# Antibody variants against a heavy-metal-associated domain protein

The target is a heavy-metal-associated domain family protein from Chlorobiaceae.

Target sequence: MKTEIHVSGMRCSGCEMLVSEALEEMEGVQKASASHQTGVVNVEYDESKADLELIKKVIEEQGFRVTA

Starting antibody Fv, numbered sequentially along each chain: VH: QVQLVQSGAEVKKPGASVKVSCKASGYTFTDYGINWVRQAPGQGLEWMGEILIIEGRIYYDEKFQGRVTMTRDTSISTAYMELSRLRSDDTAVYYCARWDLGIDGSMDYWGQGTTVTVSS VL: DIQMTQSPSFLSASVGDRVTITCRASQSVRDFLAWYQQKPEKAPKRLIYKASNLASGVPSRFSGSGSGTEFTLTISSLQPEDFATYYCQQFLGDSFTFGQGTKLEIK

Predicted complex (target, then binder):
Amino acid sequence: MKTEIHVSGMRCSGCEMLVSEALEEMEGVQKASASHQTGVVNVEYDESKADLELIKKVIEEQGFRVTA
Amino acid sequence: QVQLVQSGAEVKKPGASVKVSCKASGYTFTDYGINWVRQAPGQGLEWMGEILIIEGRIYYDEKFQGRVTMTRDTSISTAYMELSRLRSDDTAVYYCARWDLGIDGSMDYWGQGTTVTVSS
Amino acid sequence: DIQMTQSPSFLSASVGDRVTITCRASQSVRDFLAWYQQKPEKAPKRLIYKASNLASGVPSRFSGSGSGTEFTLTISSLQPEDFATYYCQQFLGDSFTFGQGTKLEIK
Repeated sequence: MKTEIHVSGMRCSGCEMLVSEALEEMEGVQKASASHQTGVVNVEYDESKADLELIKKVIEEQGFRVTA
Repeated sequence: QVQLVQSGAEVKKPGASVKVSCKASGYTFTDYGINWVRQAPGQGLEWMGEILIIEGRIYYDEKFQGRVTMTRDTSISTAYMELSRLRSDDTAVYYCARWDLGIDGSMDYWGQGTTVTVSS
Repeated sequence: DIQMTQSPSFLSASVGDRVTITCRASQSVRDFLAWYQQKPEKAPKRLIYKASNLASGVPSRFSGSGSGTEFTLTISSLQPEDFATYYCQQFLGDSFTFGQGTKLEIK
């Protein structure tokens, strides 16, 4: 499953790394990338092991706000 | 040599608007953000907002939401901040500062400041 | 919004003193914090980025430490050119916020 999550508050590459590393530590997440330029987080995950709501919660736990 | 050059001082009446320009040189304008920070006489620094230049993403401080507009023109490497419905307590020096979007995140270069005076 | 509180607001010290300025955040900002120096009638100058990294061209007597909610700027041996106002700034999330500043004066 591949999804695009819109996120507010990332303003440097350190912010991108914080988000992508946190998501890639989750069971079922294979790949995550974040862009402060577009405000988009792209996540590739196994739906049987992870769900979208948990992914969004992990992003927000890093200090950023999910907008869509 | 990185340089941010701001427009000159402005005197305004309450209720007017002011538009301050910030012309960048010595770097790739689209690779960075521009922040706007103001400082009232004898007071501290107050963050107003940021524009990320390449995509035009904007963040406003809640206090200025609805009164501030940040724009840029990449063809002339210039950022703009417009503050509307001016009040006397908007009297301040207004700075632009380059935001380093790299791993380090910070305001590494600052403009010289633009004095805006709002009075009767 | 994350509130940043500096202490002290004013500090009087002599050349050669070790000076410590603190900054507290209302919630964790991790290490997303910078320190700036401002002299009268001048734009601020970056001193420390990402809580503890010394900016290029800044003397090694300046150092930053801390993470989460409490941060410290230290000047190990105060020089005449260090009398200025110092600001911390957090940059985690949508709003960047400054501390209220610490004015460092000559005793």

All structures and binding outcomes here are computed predictions, with no measurements behind them.

## Step 1: Heavy-chain E55N and R57Q

In CDR-H2, heavy-chain E55 rests against target Q37, while heavy-chain R57 lies against target T38 and hydrogen-bonds to its backbone. The binder is altered by E55N and R57Q, and its predicted grip loosens. No reliable bound structure emerges, so the cause is unclear. The starting sequence remains the working design.

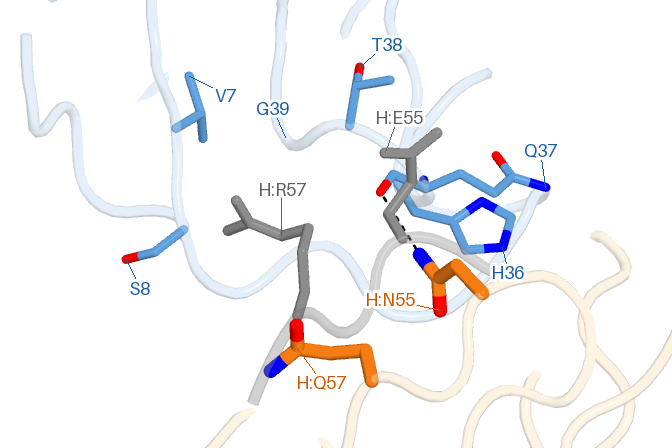
Heavy-chain E55N and R57Q near target Q37 and T38, with old side chains gray, new ones orange and target residues blue. Only one of the repeated predictions is pictured each time, with dashes for its possible hydrogen bonds; the discussion ignores those that don't recur across predictions.

## Step 2: Heavy-chain E50W and E55N

Heavy-chain E50 forms a salt bridge with target R11, and heavy-chain E55 touches target Q37. According to the model, E50W with E55N decreases binding. The variant's placement is uncertain. Losing the arginine's charge partner is a plausible cost, but neither change is tested alone.

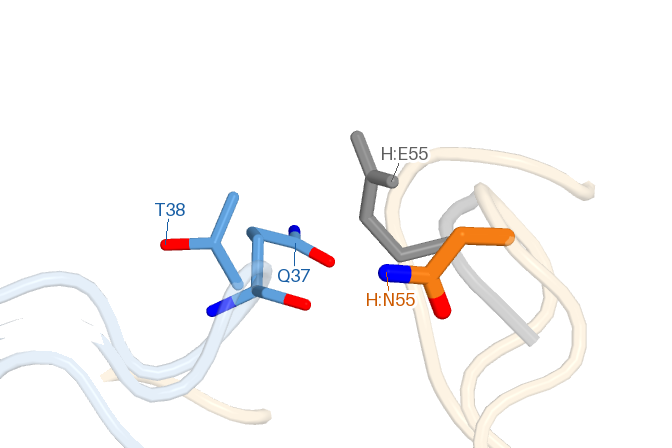
Heavy-chain E55N beside target Q37 and T38, with the variant laid onto the working design's pose.

## Step 3: Light-chain S95Q

Light-chain S95, in CDR-L3, only grazes target R11. Given S95Q, predicted binding rises, and the change enters the working design. Glutamine is just as marginal a contact. Nearby, light-chain D94 now packs against target S8, while heavy-chain L52 leaves target R11 and heavy-chain G102 loses a hydrogen bond to target S13. These shifts do not clearly explain the gain.

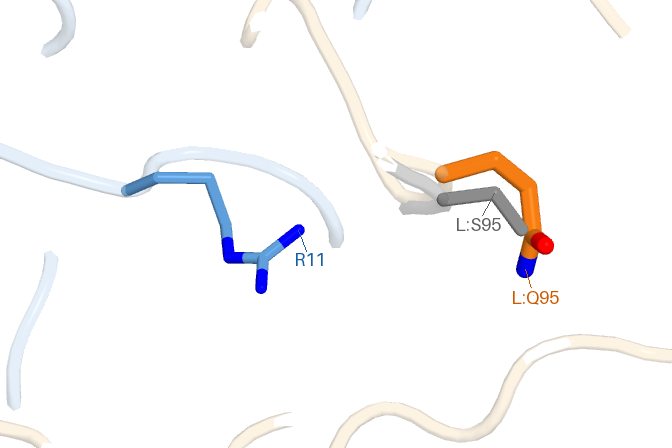
Light-chain S95Q beside target R11.

## Step 4: Light-chain F32V

Light-chain F32, in CDR-L1, sits against C15 in a target helix. If F32V is made, the binder is expected to bind far worse. The model cannot place this variant with confidence. Valine is probably too short to cover the surface that the ring reaches.

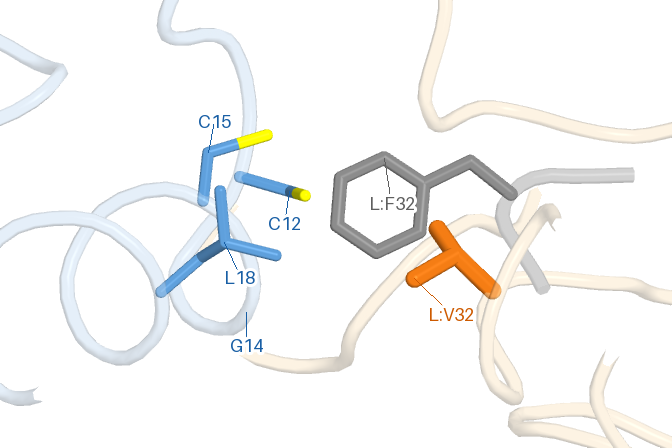
Light-chain F32V near target C12, G14, C15 and L18.

## Step 5: Heavy-chain G102M

In CDR-H3, heavy-chain G102 hydrogen-bonds to target S13, backbone to backbone. The binder receives G102M, and its modelled hold weakens. The bond disappears, methionine only brushes S13, and heavy-chain I103 loses contact with target M17. The loop may shift without gaining anything in return.

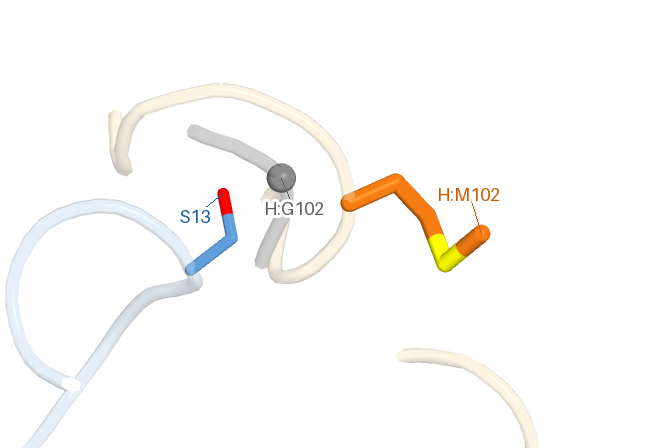
Heavy-chain G102M beside target S13.

## Step 6: Heavy-chain L101S

Heavy-chain L101 leans on target H36 and hydrogen-bonds to target S13 through its backbone. In the model, L101S increases binding, so it joins the working design. Serine keeps those contacts, adds a hydrogen bond to H36 and packs against target C12. Light-chain G93 also gains a backbone bond to target G9. A small hydroxyl side chain seems to suit the polar histidine better than leucine does.

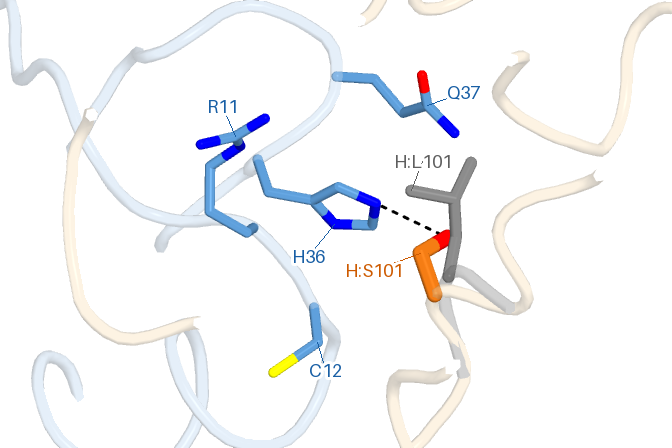
Heavy-chain L101S among target R11, C12, H36 and Q37.

## Step 7: Light-chain L92I

Light-chain L92, in CDR-L3, packs against target F64. With L92I, computed binding stays about level. Isoleucine meets the same ring, suggesting that either hydrophobic shape serves. The working design keeps leucine.

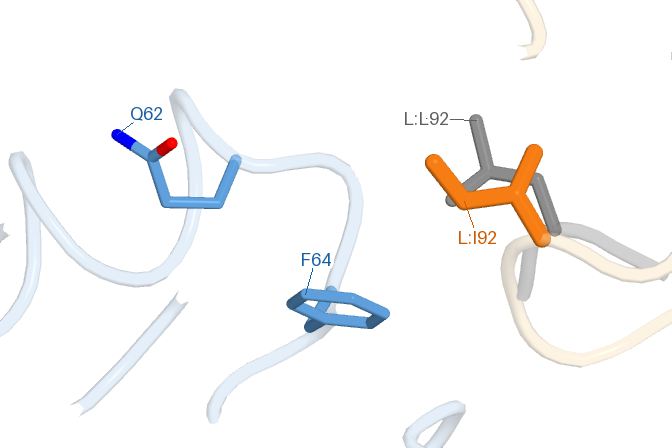
Light-chain L92I near target Q62 and F64.

## Step 8: Heavy-chain G102K and D104S

Heavy-chain G102 bonds to the backbone of target S13, whereas heavy-chain D104 has no consistent target contact. If G102K and D104S are made, the binder is predicted to bind better. Both enter the working design.

The lysine's backbone hydrogen-bonds to S13, which methionine's did not, and the new serine finds no steady partner. Heavy-chain R57 loses a bond to the backbone of target V7. The contacts offer little explanation. A more positive loop might suit this acidic target, but neither change can be credited alone.

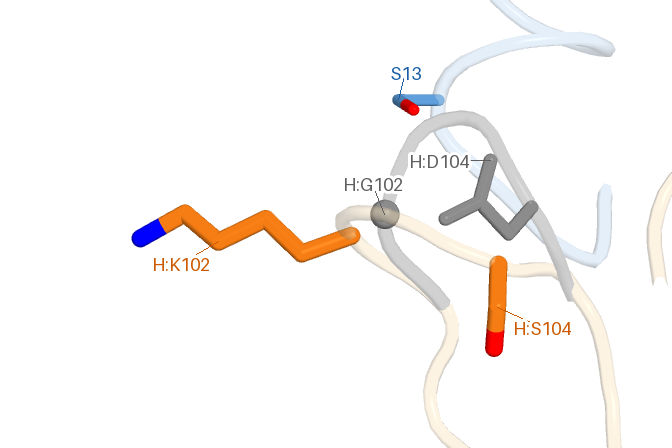
Heavy-chain G102K and D104S with target S13.

## Step 9: Heavy-chain R57K and light-chain R30I

Heavy-chain R57 holds target T38, while light-chain R30 lies against target L18 and hydrogen-bonds to target Q62. The binder takes on R57K and R30I, and its predicted grip slackens. Lysine merely skims target V7, S8 and G39, and heavy-chain E55 also loses T38. Isoleucine keeps L18 but cannot bond to Q62. Arginine's reach and hydrogen bonding probably matter at one or both sites.

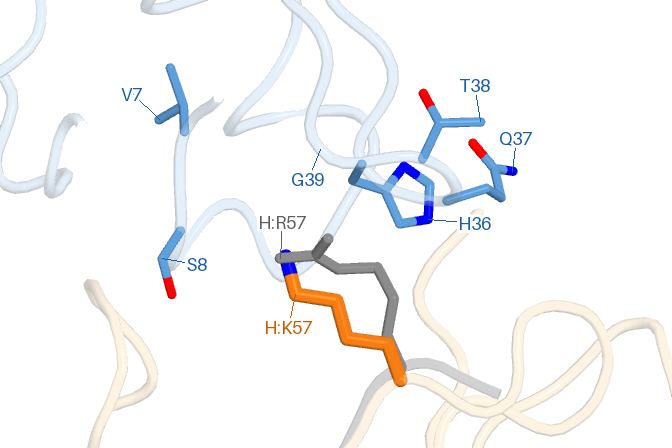
Heavy-chain R57K near target V7, S8, T38 and G39.

## Step 10: Heavy-chain E55N and light-chain D94V

Heavy-chain E55 touches target Q37 and T38. The side chain of light-chain D94 hydrogen-bonds to target S8 and the G9 backbone, and forms a salt bridge with target R65. According to the model, E55N with D94V greatly decreases binding.

Asparagine bonds to the Q37 backbone. Valine rests on G9 and keeps a backbone bond to target R11, but the carboxylate's interactions vanish, a likely cost. Heavy-chain R57 also loses its packing on T38, and light-chain G93 its bond to R11.

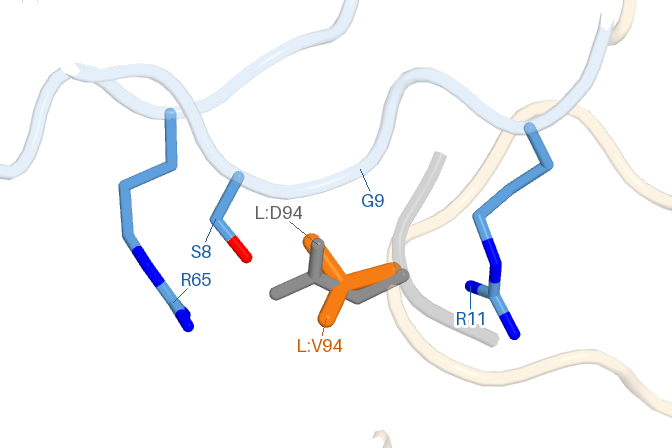
Light-chain D94V among target S8, G9, R11 and R65.

## Step 11: Heavy-chain Y59Q

Heavy-chain Y59, in CDR-H2, lies across target G9 and R11 and hydrogen-bonds to the G9 backbone. Given Y59Q, predicted binding drops sharply. Glutamine still touches R11 but loses G9. Among other shifts, heavy-chain R57 moves its hydrogen bond from target T38 to H36. Tyrosine's rigid ring probably both covers this target loop and positions the hydroxyl.

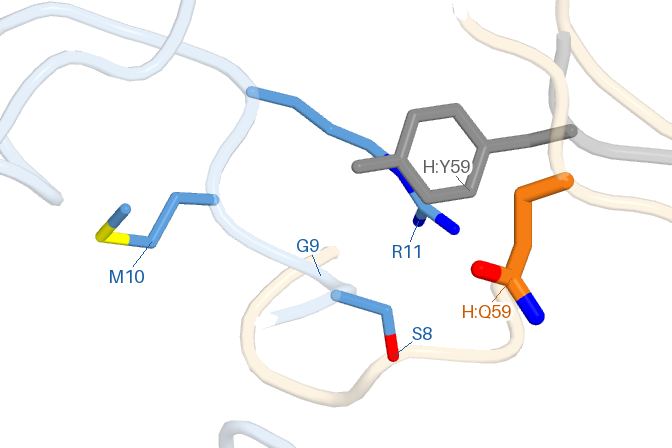
Heavy-chain Y59Q beside target S8, G9, M10 and R11.

## Step 12: Heavy-chain Y59K

The working design still has heavy-chain Y59 against target G9 and R11. If Y59K is made, the binder is expected to bind much worse. There is no dependable structure to inspect, but lysine lacks both ring and hydroxyl, and its charge may repel R11.

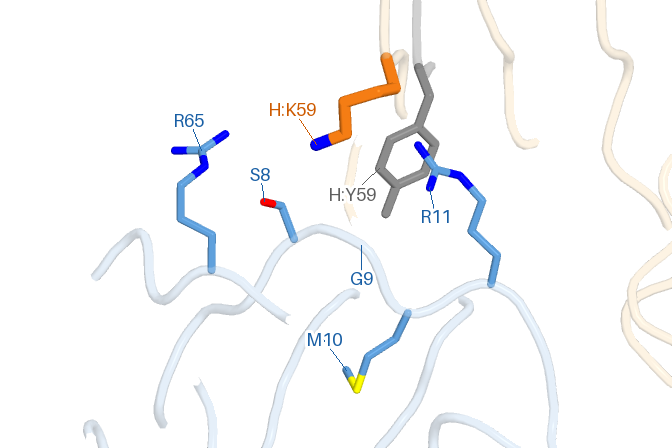
Heavy-chain Y59K near target G9, R11 and R65.

## Step 13: Heavy-chain E55T and light-chain F32I

Heavy-chain E55 meets target Q37 and T38, and light-chain F32 now covers target G14, C15 and L18. The binder is altered by E55T and F32I, and its computed hold loosens. Threonine touches Q37 and bonds to its backbone but leaves T38. Isoleucine scarcely reaches L18, and light-chain F91 loses target C12. Reduced helix coverage would fit the F32V result, though the two changes are not separated here.

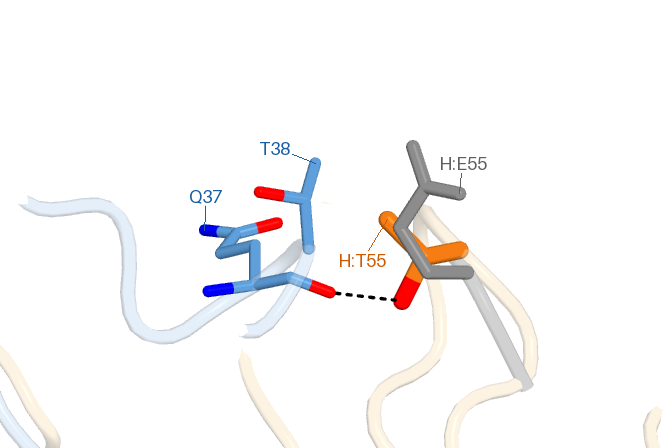
Heavy-chain E55T beside target Q37 and T38.

## Step 14: Light-chain F32Y and D94L

Light-chain F32 covers the target helix, while light-chain D94 bonds to target S8, G9, R11 and R65. In the model, F32Y with D94L decreases binding steeply. Tyrosine gains hydrogen bonds to the backbone of target G14 and C15 but leaves L18. Leucine packs against S8 and R65, retaining only the backbone bond to R11. Such packing seems a poor substitute for the carboxylate, although tyrosine may share the cost.

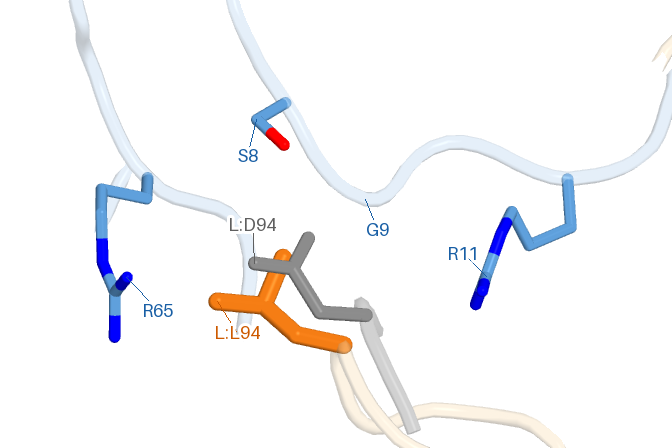
Light-chain D94L among target S8, G9, R11 and R65.

## Step 15: Light-chain D94S

Light-chain D94, whose side chain engages target S8, G9 and R65, now changes alone. Given D94S, modelled binding falls. Only the backbone bond to target R11 survives. Polarity alone appears insufficient, since serine has neither aspartate's charge nor its forked pair of acceptors.

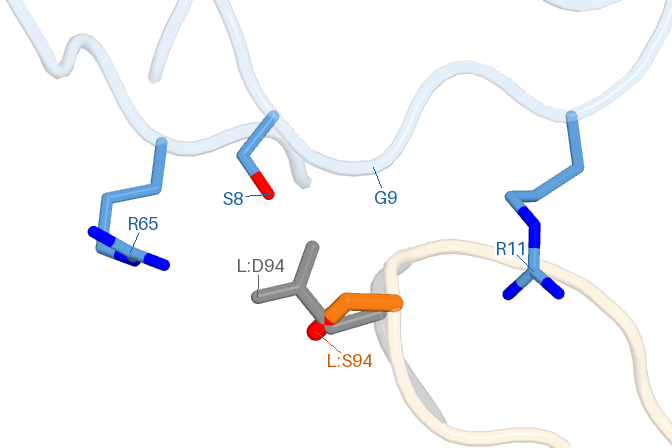
Light-chain D94S among target S8, G9, R11 and R65.

## Step 16: Heavy-chain Y59F and light-chain F96M

Heavy-chain Y59 and light-chain F96 both press against target R11, and the tyrosine also holds target G9. If Y59F and F96M are made, the binder is predicted to bind far worse. Both new residues still touch R11, but position 59 loses G9, and heavy-chain R57 again trades its bond to target T38 for one to H36. The missing hydroxyl is a plausible cause, though F96M may contribute.

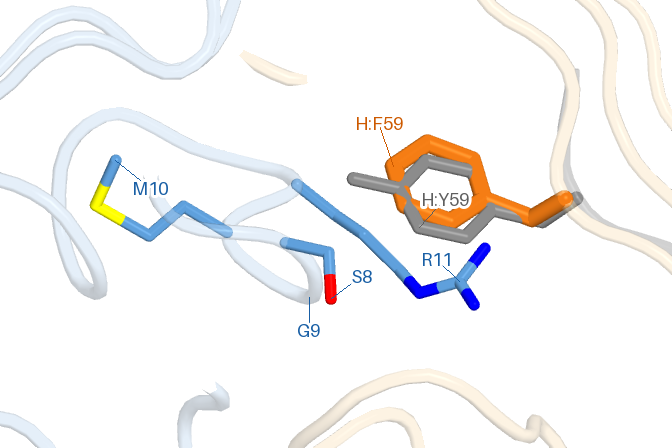
Heavy-chain Y59F beside target S8, G9, M10 and R11.

## The resulting design

The best design carries light-chain S95Q and heavy-chain L101S, G102K and D104S. It is predicted to bind far better than the start, and its interface is modelled with confidence.

Final sequence: VH: QVQLVQSGAEVKKPGASVKVSCKASGYTFTDYGINWVRQAPGQGLEWMGEILIIEGRIYYDEKFQGRVTMTRDTSISTAYMELSRLRSDDTAVYYCARWDSKISGSMDYWGQGTTVTVSS VL: DIQMTQSPSFLSASVGDRVTITCRASQSVRDFLAWYQQKPEKAPKRLIYKASNLASGVPSRFSGSGSGTEFTLTISSLQPEDFATYYCQQFLGDQFTFGQGTKLEIK

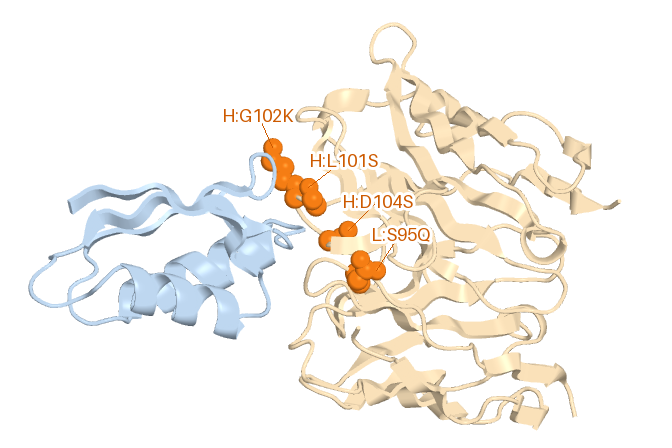
The whole final complex, with the target pale blue, the binder pale orange and side chains that differ from the start as orange spheres.

## What this target wants from a binder

The predictions favor precise polar contacts around target residues S8 to S13. The clearest preferences are tyrosine at heavy-chain 59, for target G9 and R11, and aspartate at light-chain 94, for target S8, G9 and R65. Heavy-chain E50 and light-chain F96 offer R11 an acid and a ring, though each is tested only in a pair. The same caveat applies to the arginines at heavy-chain 57 and light-chain 30.

Against the target helix, the predictions favor phenylalanine at light-chain 32, while leucine or isoleucine at light-chain 92 serves target F64. Beside target H36, they prefer a small, polar serine at heavy-chain 101. Light-chain Q95 and the heavy-chain K102 and S104 pair are also favored, for less evident reasons.

They disfavor removing the rings at heavy-chain 59 or light-chain 32, neutralizing light-chain 94, and giving up CDR-H3 backbone bonding to target S13.